User: A phenylalanine near the end of the target's chain sits in this site among loops and short helices. The target is a bacterial NAD(P)-dependent dehydrogenase of the short-chain alcohol dehydrogenase family, and the design is a 65-residue minibinder.

Target: MLFSGKNIIVTGATGDLGTAITQRLIAQGANVLAVDSNEAGLARLITEVSGPGALHTFVADVSDSEQVLGYATRAFELWGKVDGFVNNAGVQTPVRPIVEFPEEDFDRVMAVNVRGVFLGMKYVLPRMRGGGSVVNMSSALGVVGGAGIVAYVASKHAIIGMSKTAALEQGARGIRVNACAPGPIAGRMTSKLADEVFAGTSKTFAETVPLGRHGTPEDVAGMVAFLLSDDSGYATGTTHSVDGGFTTA

Starting binder: SLAERAREVFEKRGLSAEDLHEFAFEMIAFMGPRGILSPEEVEELMKLANEAYKIFKEEQRRKKR

Structure prediction before any mutation:
Amino acid sequence: MLFSGKNIIVTGATGDLGTAITQRLIAQGANVLAVDSNEAGLARLITEVSGPGALHTFVADVSDSEQVLGYATRAFELWGKVDGFVNNAGVQTPVRPIVEFPEEDFDRVMAVNVRGVFLGMKYVLPRMRGGGSVVNMSSALGVVGGAGIVAYVASKHAIIGMSKTAALEQGARGIRVNACAPGPIAGRMTSKLADEVFAGTSKTFAETVPLGRHGTPEDVAGMVAFLLSDDSGYATGTTHSVDGGFTTA
Amino acid sequence: SLAERAREVFEKRGLSAEDLHEFAFEMIAFMGPRGILSPEEVEELMKLANEAYKIFKEEQRRKKR
């Protein structure tokens, strides 16, 4: 098993990407501590995920320093070391021009998407005693801009910067730190809904990316698993796109 | 309009305000830069995204009580 005996923390574990990542790791033999603020979602995750790995849960708000220390401490208590860490928690954003963007929403996006990643690395990195791998979830919108979503774009760009710094600091300890930048991701149903909305027009989603379709949460989980594995042993400090070619033009 | 069509599809399928917001966000973010959407369509989708976001946040606030 690719992750047999590996101890991995995944935040934002109840979202679509977090679930796919957790399922992929458990299927490959990992011990996973799934972290999310959604307690009911974590309970459902336990029932839906299957495989030879072991799944533990922890309820935490990643923007809260004591709660982040809490899940890092819990992982260390369970395992004695952490081998992998996926910072995947994030929040939605209103869509407004910069000059109309609410400050409270800006601050909340930064607190979860940026501060949450910083705090995660602050408390988890010391507990990665045998080396390891960190994957910070950015976005295609961490590489390019998007009208109406200044807080989200800024937060996803910031994650890439923090990943570079962490990679430089942690390389001597055998810890790699990379960002993953998904593009347009949707399940099969969401893609069909796009086709319905555009029915009777000349518009198609296929025109947005070279691969001509949305990615799936499983497409993203594959890249995250690769970055967590020894197969990516010389990759650190860089951004790994899973975007169907969106950012190449 | 695309915004009216999106509401119709969402309602027909019983999808949540969170789902509608995510759809509108993705169309703006990934189709907008490609020039596939007219400026008017981008504006309409932005209004839709904002309306859906407010409904979603209100639903989350009520659940926390």
């Amino acid at each position: 098993m690719l992750f047999s005996g590996k101890n991995i923390i995944v935040t934002g574990a109840t979202g679509d990407l977090g679930t796919a990542i957790t399922q992929r790791l458990i299927a490959q033999g990992a011990n996973v501590l799934a972290v999310d603020s959604n307690e009911a979602g974590l309970a459902r995750l336990i029932t839906e995920v299957s495989g030879p790995g072991a799944l533990h849960t922890f309820v935490a708000d990643v923007s809260d320093s004591e709660q982040v220390l809490g899940y890092a401490t819990r992982a260390f208590e369970l395992w004695g070391k952490v081998d992998g860490f996926v910072n995947n928690a994030g929040v939605q954003t209103p869509v407004r021009p910069i000059v109309e963007f609410p400050e409270e929403d800006f601050d909340r996006v930064m607190a979860v998407n940026v501060r949450g990643v910083f705090l995660g690395m602050k408390y988890v990195l010391p507990r990665m005693r045998g080396g390891g791998s960190v994957v910070n979830m950015s976005s295609a919108l961490g590489v390019v801009g998007g009208a109406g979503i200044v807080a989200y774009v800024a937060s996803k760009h910031a994650i890439i910067g923090m990943s570079k710094t962490a990679a430089l600091e942690q390389g001597a300890r055998g810890i790699r730190v990379n960002a993953c930048a998904p593009g347009p991701i949707a399940g099969r149903m969401t893609s069909k809904l796009a086709d319905e909305v555009f029915a009777g027009t000349s518009k198609t989603f296929a025109e947005t990316v070279p691969l001509g379709r949305h990615g799936t949460p499983e497409d993203v989980a594959g890249m995250v698993a690769f970055l967590l594995s020894d197969d990516s042993g010389y990759a650190t400090g860089t951004t790994h796109s899973v975007d169907g070619g969106f950012t190449t033009a | 309009s695309l915004a009216e069509r999106a509401r119709e599809v969402f309602e027909k399928r019983g999808l949540s305000a969170e789902d509608l917001h995510e759809f509108a966000f993705e169309m703006i973010a990934f189709m907008g830069p490609r020039g596939i959407l007219s400026p008017e369509e981008v504006e309409e989708l932005m209004k839709l995204a904002n309306e859906a976001y407010k409904i979603f946040k209100e639903e989350q606030r009520r659940k926390k009580r």

How should I read the outcomes?

Reply: Every structure, and every verdict on binding, is computed rather than measured. Each round applies its swaps to the running best and is compared with it.

User: What does R5F/R13W/N50D do?

Reply: The predicted effect is negative. In the binder's first helix, Phe5 loses arginine's hydrogen bond to the backbone of target Glu196, and Trp13 replaces a salt bridge to that glutamate with a hydrogen bond. New salt bridges, from binder Asp50 to target Arg96 and binder Lys12 to Glu196, apparently do not compensate.

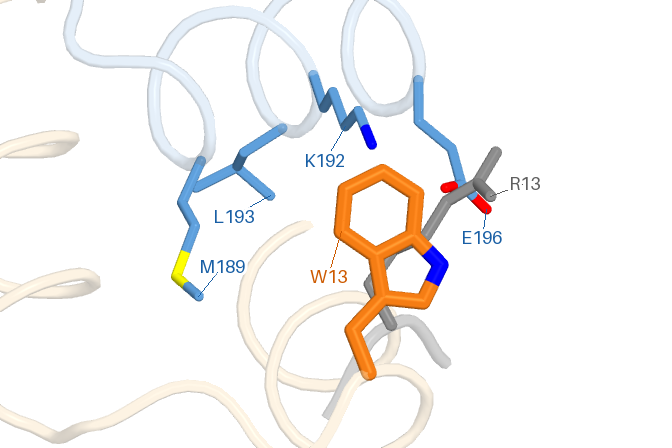
R13W near target Lys192, Leu193 and Glu196, with the old side chain gray, the new one orange and target residues blue. Here and below, any dashes link polar atoms that lie close in one sampled model; the discussion ignores those that don't recur across predictions.

User: And F30V/M31S, in the second helix?

Reply: The modelled interaction gets much weaker. Binder Val30 keeps target Pro184 and Phe246 and gains Thr208, but no longer reaches Gly183. Ser31 gives up methionine's packing against target Phe198, Phe205 and Thr208. The smaller side chains probably leave this largely nonpolar surface underfilled.

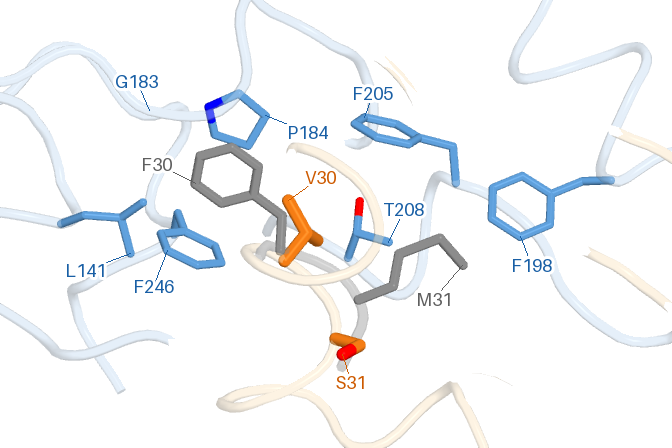
F30V/M31S beside target Gly183, Pro184, Phe198, Phe205 and Phe246.

User: What about F30Y/K57M?

Reply: This pair is computed to be favorable and becomes the running best. Binder Tyr30 preserves the ring's packing and adds a hydrogen bond to the backbone of target Gly183. In the third helix, Met57 rests against target Arg108, where lysine puts two positive charges close together. Either change could explain the gain.

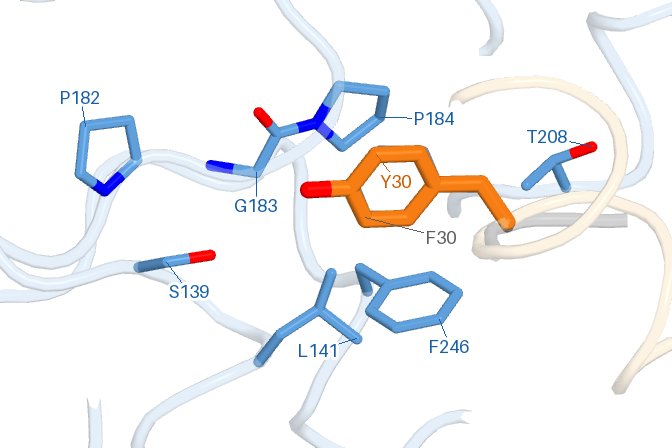
F30Y with target Gly183, Pro184 and Phe246.

User: How does R13K/E18Q/L37F fare?

Reply: It is predicted to be harmless but no improvement, so it is not kept. Binder Lys13 retains the salt bridge to target Glu196, Gln18 only grazes target Gln92, as glutamate does, and Phe37 adds contact with target Phe198. Binder Tyr30 loses its hydrogen bond, so that bond may be dispensable, or offset here.

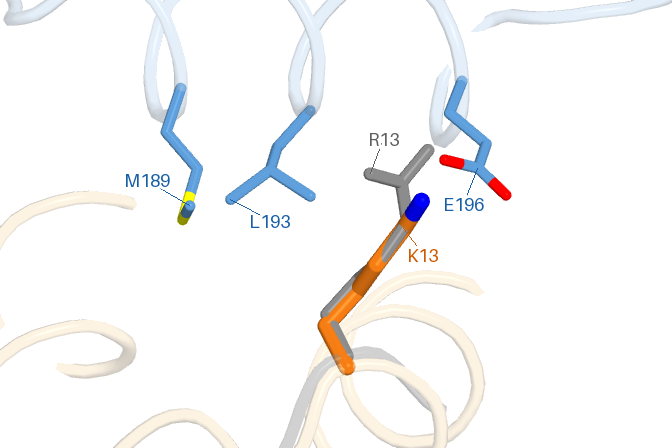
R13K alongside target Met189, Leu193 and Glu196.

User: What happens with F25Y/E41D?

Reply: These swaps are expected to hurt. Binder Phe25, in the second helix, nestles among target Thr93, Leu141, Ile149 and Tyr152. Tyrosine keeps only Leu141 and Ile149, suggesting that its hydroxyl fits poorly. The shorter binder Asp41 still forms a salt bridge with target Lys203 but stops packing against it.

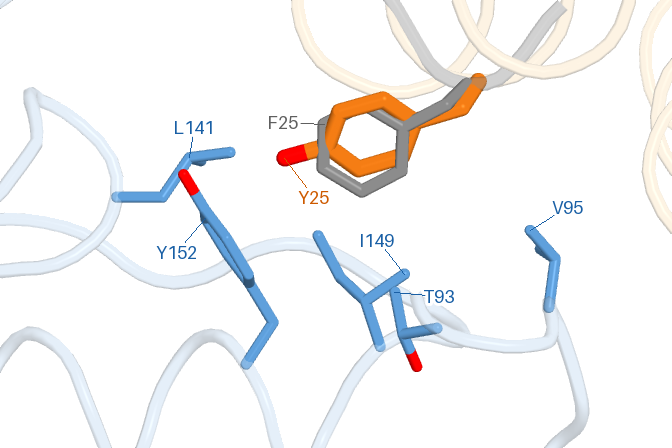
F25Y among target Thr93, Leu141, Ile149 and Tyr152.

User: And M46L/Y53H/M57Y, all in the third helix?

Reply: The predicted effect is strongly negative. Binder Tyr53 lies along the target loop from Gln92 to Pro94 and hydrogen-bonds to Asp105 and Arg108, whereas histidine retains only Pro94. Binder Tyr57 loses methionine's contact with Arg108, while Leu46 still meets target Val95. The losses at 53 and 57 are the likelier causes.

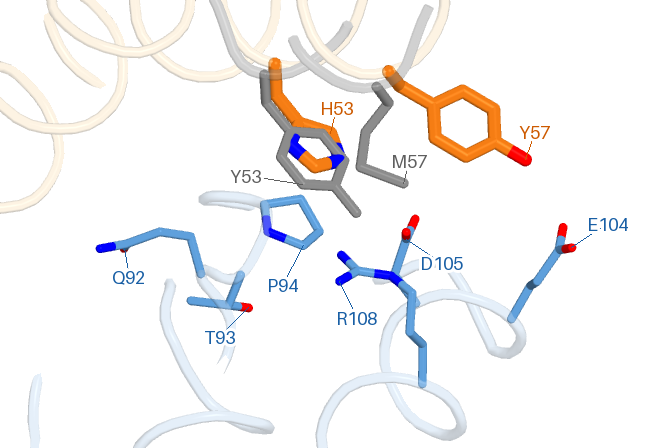
Y53H/M57Y near target Gln92, Pro94, Asp105 and Arg108.

User: What comes of M31T/I36R/L37G?

Reply: It is computed to be highly unfavorable. Binder Thr31 trades target Phe198 for Thr208. In the binder's loop, Arg36 and Gly37 abandon the packing on target Lys203, and nearby binder Arg34 lets go of Thr208. Glycine may also loosen the loop, though the swaps cannot be separated.

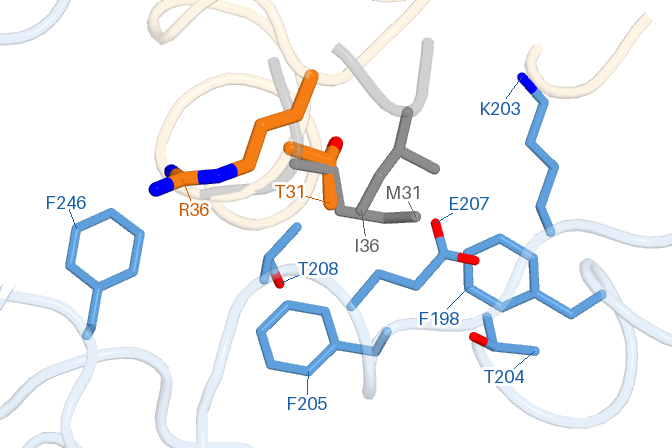
M31T/I36R with target Phe198, Lys203, Phe205 and Thr208.

User: How about E26Q/F56Q?

Reply: The predicted effect is neutral, and the running best stands. Binder Gln26 turns a marginal contact into a hydrogen bond with the backbone of target Ile185. Gln56 hydrogen-bonds to target Gln92 in place of the ring's packing. Extra hydrogen bonds need not pay, perhaps because water already satisfies these groups.

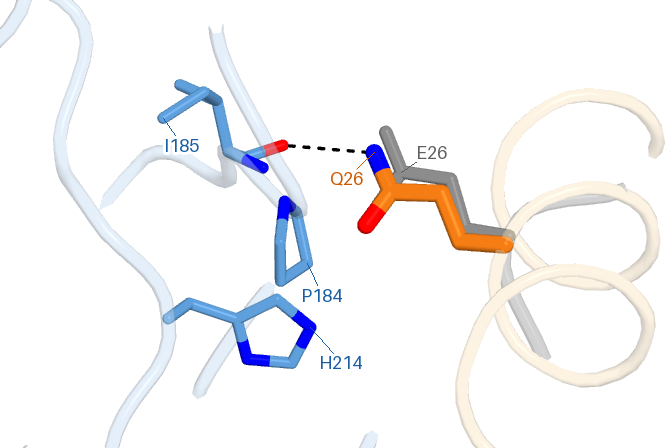
E26Q beside target Pro184, Ile185 and His214.

User: What does F25Y/R34N give?

Reply: A much weaker modelled interaction. Binder Tyr25 again loses target Thr93 and Tyr152, and now Leu141 too. Arg34, ending the binder's second helix, packs against target Thr208 and Phe246 and hydrogen-bonds to their backbones, while asparagine scarcely reaches the target. The larger drop than with F25Y/E41D suggests that arginine's reach matters.

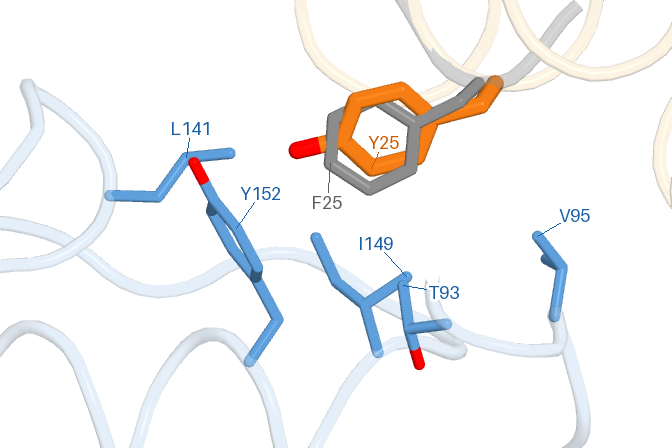
F25Y with target Thr93, Val95, Ile149 and Tyr152.

User: And Y30F/Y53W?

Reply: The pair is predicted to be harmful. Both binder rings still pack, but position 30 loses its hydrogen bond to target Gly183, and position 53 loses those to target Asp105 and Arg108. At least one of the tyrosine hydroxyls probably contributes.

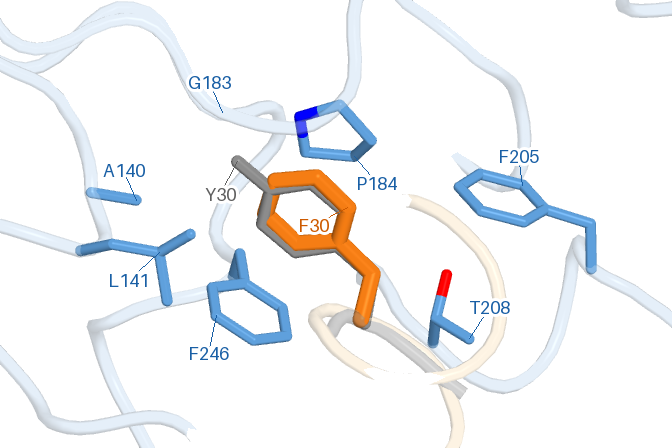
Y30F near target Gly183, Pro184 and Phe246.

User: What is the effect of V9R/A29L?

Reply: It is computed to be unfavorable. Binder Arg9 gains a salt bridge to target Glu196 but sacrifices valine's packing on Leu193, Glu196 and Val197. Binder Leu29 reaches target Leu141 and Ile149, yet its neighbor Phe25 loses Leu141, possibly through crowding.

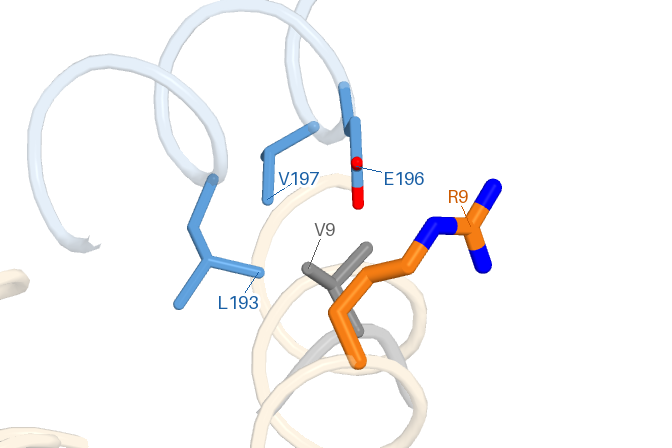
V9R facing target Leu193, Glu196 and Val197.

User: How does R13H/N50L turn out?

Reply: The modelled interaction gets weaker. Like tryptophan earlier, binder His13 offers target Glu196 a hydrogen bond instead of a salt bridge. With lysine tolerated, this suggests a preference for positive charge. Binder Leu50 contacts target Arg96 but lacks the hydrogen bond to the Val95 backbone that asparagine makes in the running best.

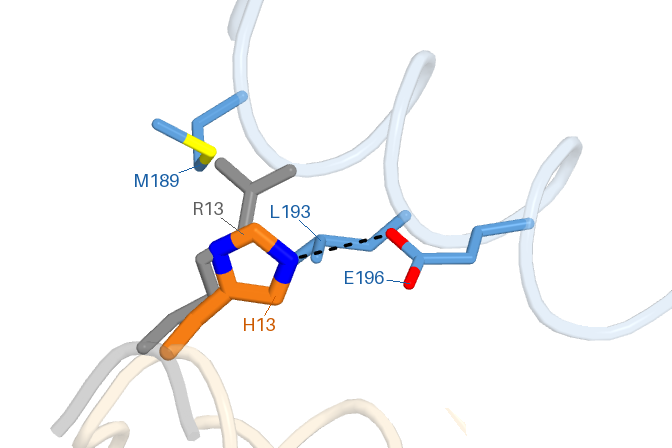
R13H beside target Met189, Leu193 and Glu196.

User: What about L15K/E26D/P33R?

Reply: This set is expected to help, and it becomes the running best. Binder Pro33 has no stable target contact, whereas Arg33 lies against target Val144 and Phe246 and hydrogen-bonds to the Gly145 backbone. Binder Lys15, in a loop, keeps leucine's contact with target Leu193, and Asp26 stays peripheral. Arg33 is the plausible contributor, though no variant isolates it.

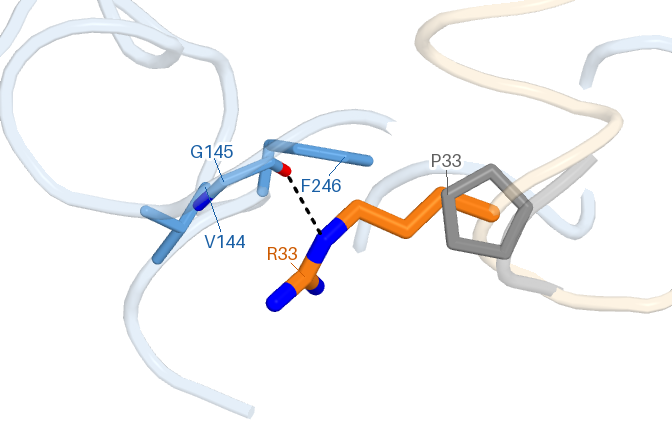
P33R with target Val144, Gly145 and Phe246.

User: And F10Q/N50H?

Reply: It is predicted to be very harmful. In the running best, binder Phe10 touches target Leu193 and binder Asn50 bonds to the backbone of target Val95. The variant cannot be placed reliably on the target, so its contacts offer no explanation.

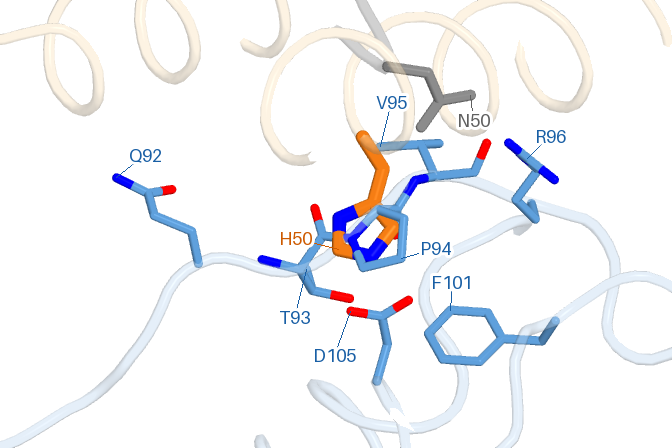
N50H, overlaid on the earlier design's pose, near target Pro94, Val95 and Arg96.

User: What does V9H/L37Q/N50V do?

Reply: The predicted effect is strongly negative. It replaces binder Val9, which sits against target Leu193 and Val197, and the lightly engaged Leu37, and leaves position 50 without a polar side chain. Here too the binding arrangement is uncertain, so the cause remains open.

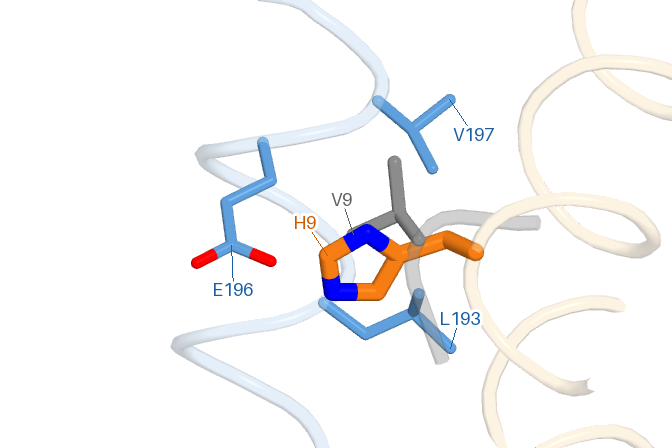
V9H near target Leu193, Glu196 and Val197.

User: Which design comes out best overall?

Reply: The one carrying F30Y/K57M and L15K/E26D/P33R. Its modelled interaction is much stronger than the starting binder's, and its interface is predicted with confidence.

Best design: SLAERAREVFEKRGKSAEDLHEFAFDMIAYMGRRGILSPEEVEELMKLANEAYKIFMEEQRRKKR

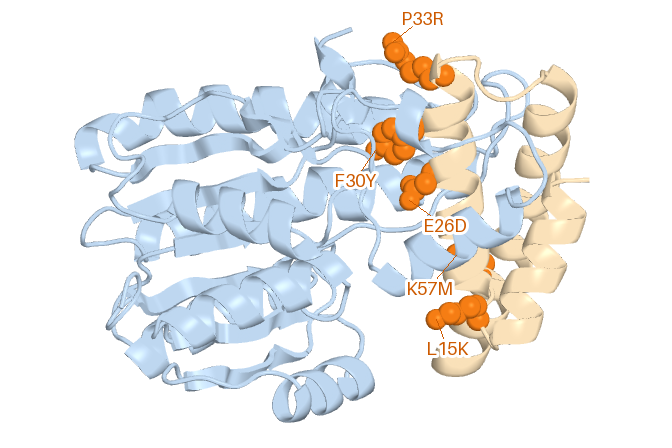
The whole final complex, with the target pale blue, the binder pale orange and side chains that differ from the start as orange spheres.

User: So what does this target want from a binder?

Reply: The predictions favor large side chains along the binder's second helix: Phe25 against target Leu141, Ile149 and Tyr152, Tyr30 against Gly183, Pro184 and Phe246, and Met31 against Phe198 and Phe205. Arginines at binder positions 33 and 34 both pack on target Phe246 and reach the target's backbone.

On the binder's first helix, they favor a compact nonpolar residue at 9 for target Leu193 and Val197, and a positive charge at 13 for Glu196. On the third, they favor Asn50 at the backbone of target Val95, Tyr53 bonding to target Asp105 and Arg108, and an uncharged, flexible Met57 beside Arg108.

Because the swaps come in groups, each preference is an inference. With that caution, the predictions argue against shrinking binder positions 30, 31 or 34, adding a hydroxyl at 25, replacing Asn50 or Tyr53, or trading nonpolar packing at 9 for a salt bridge.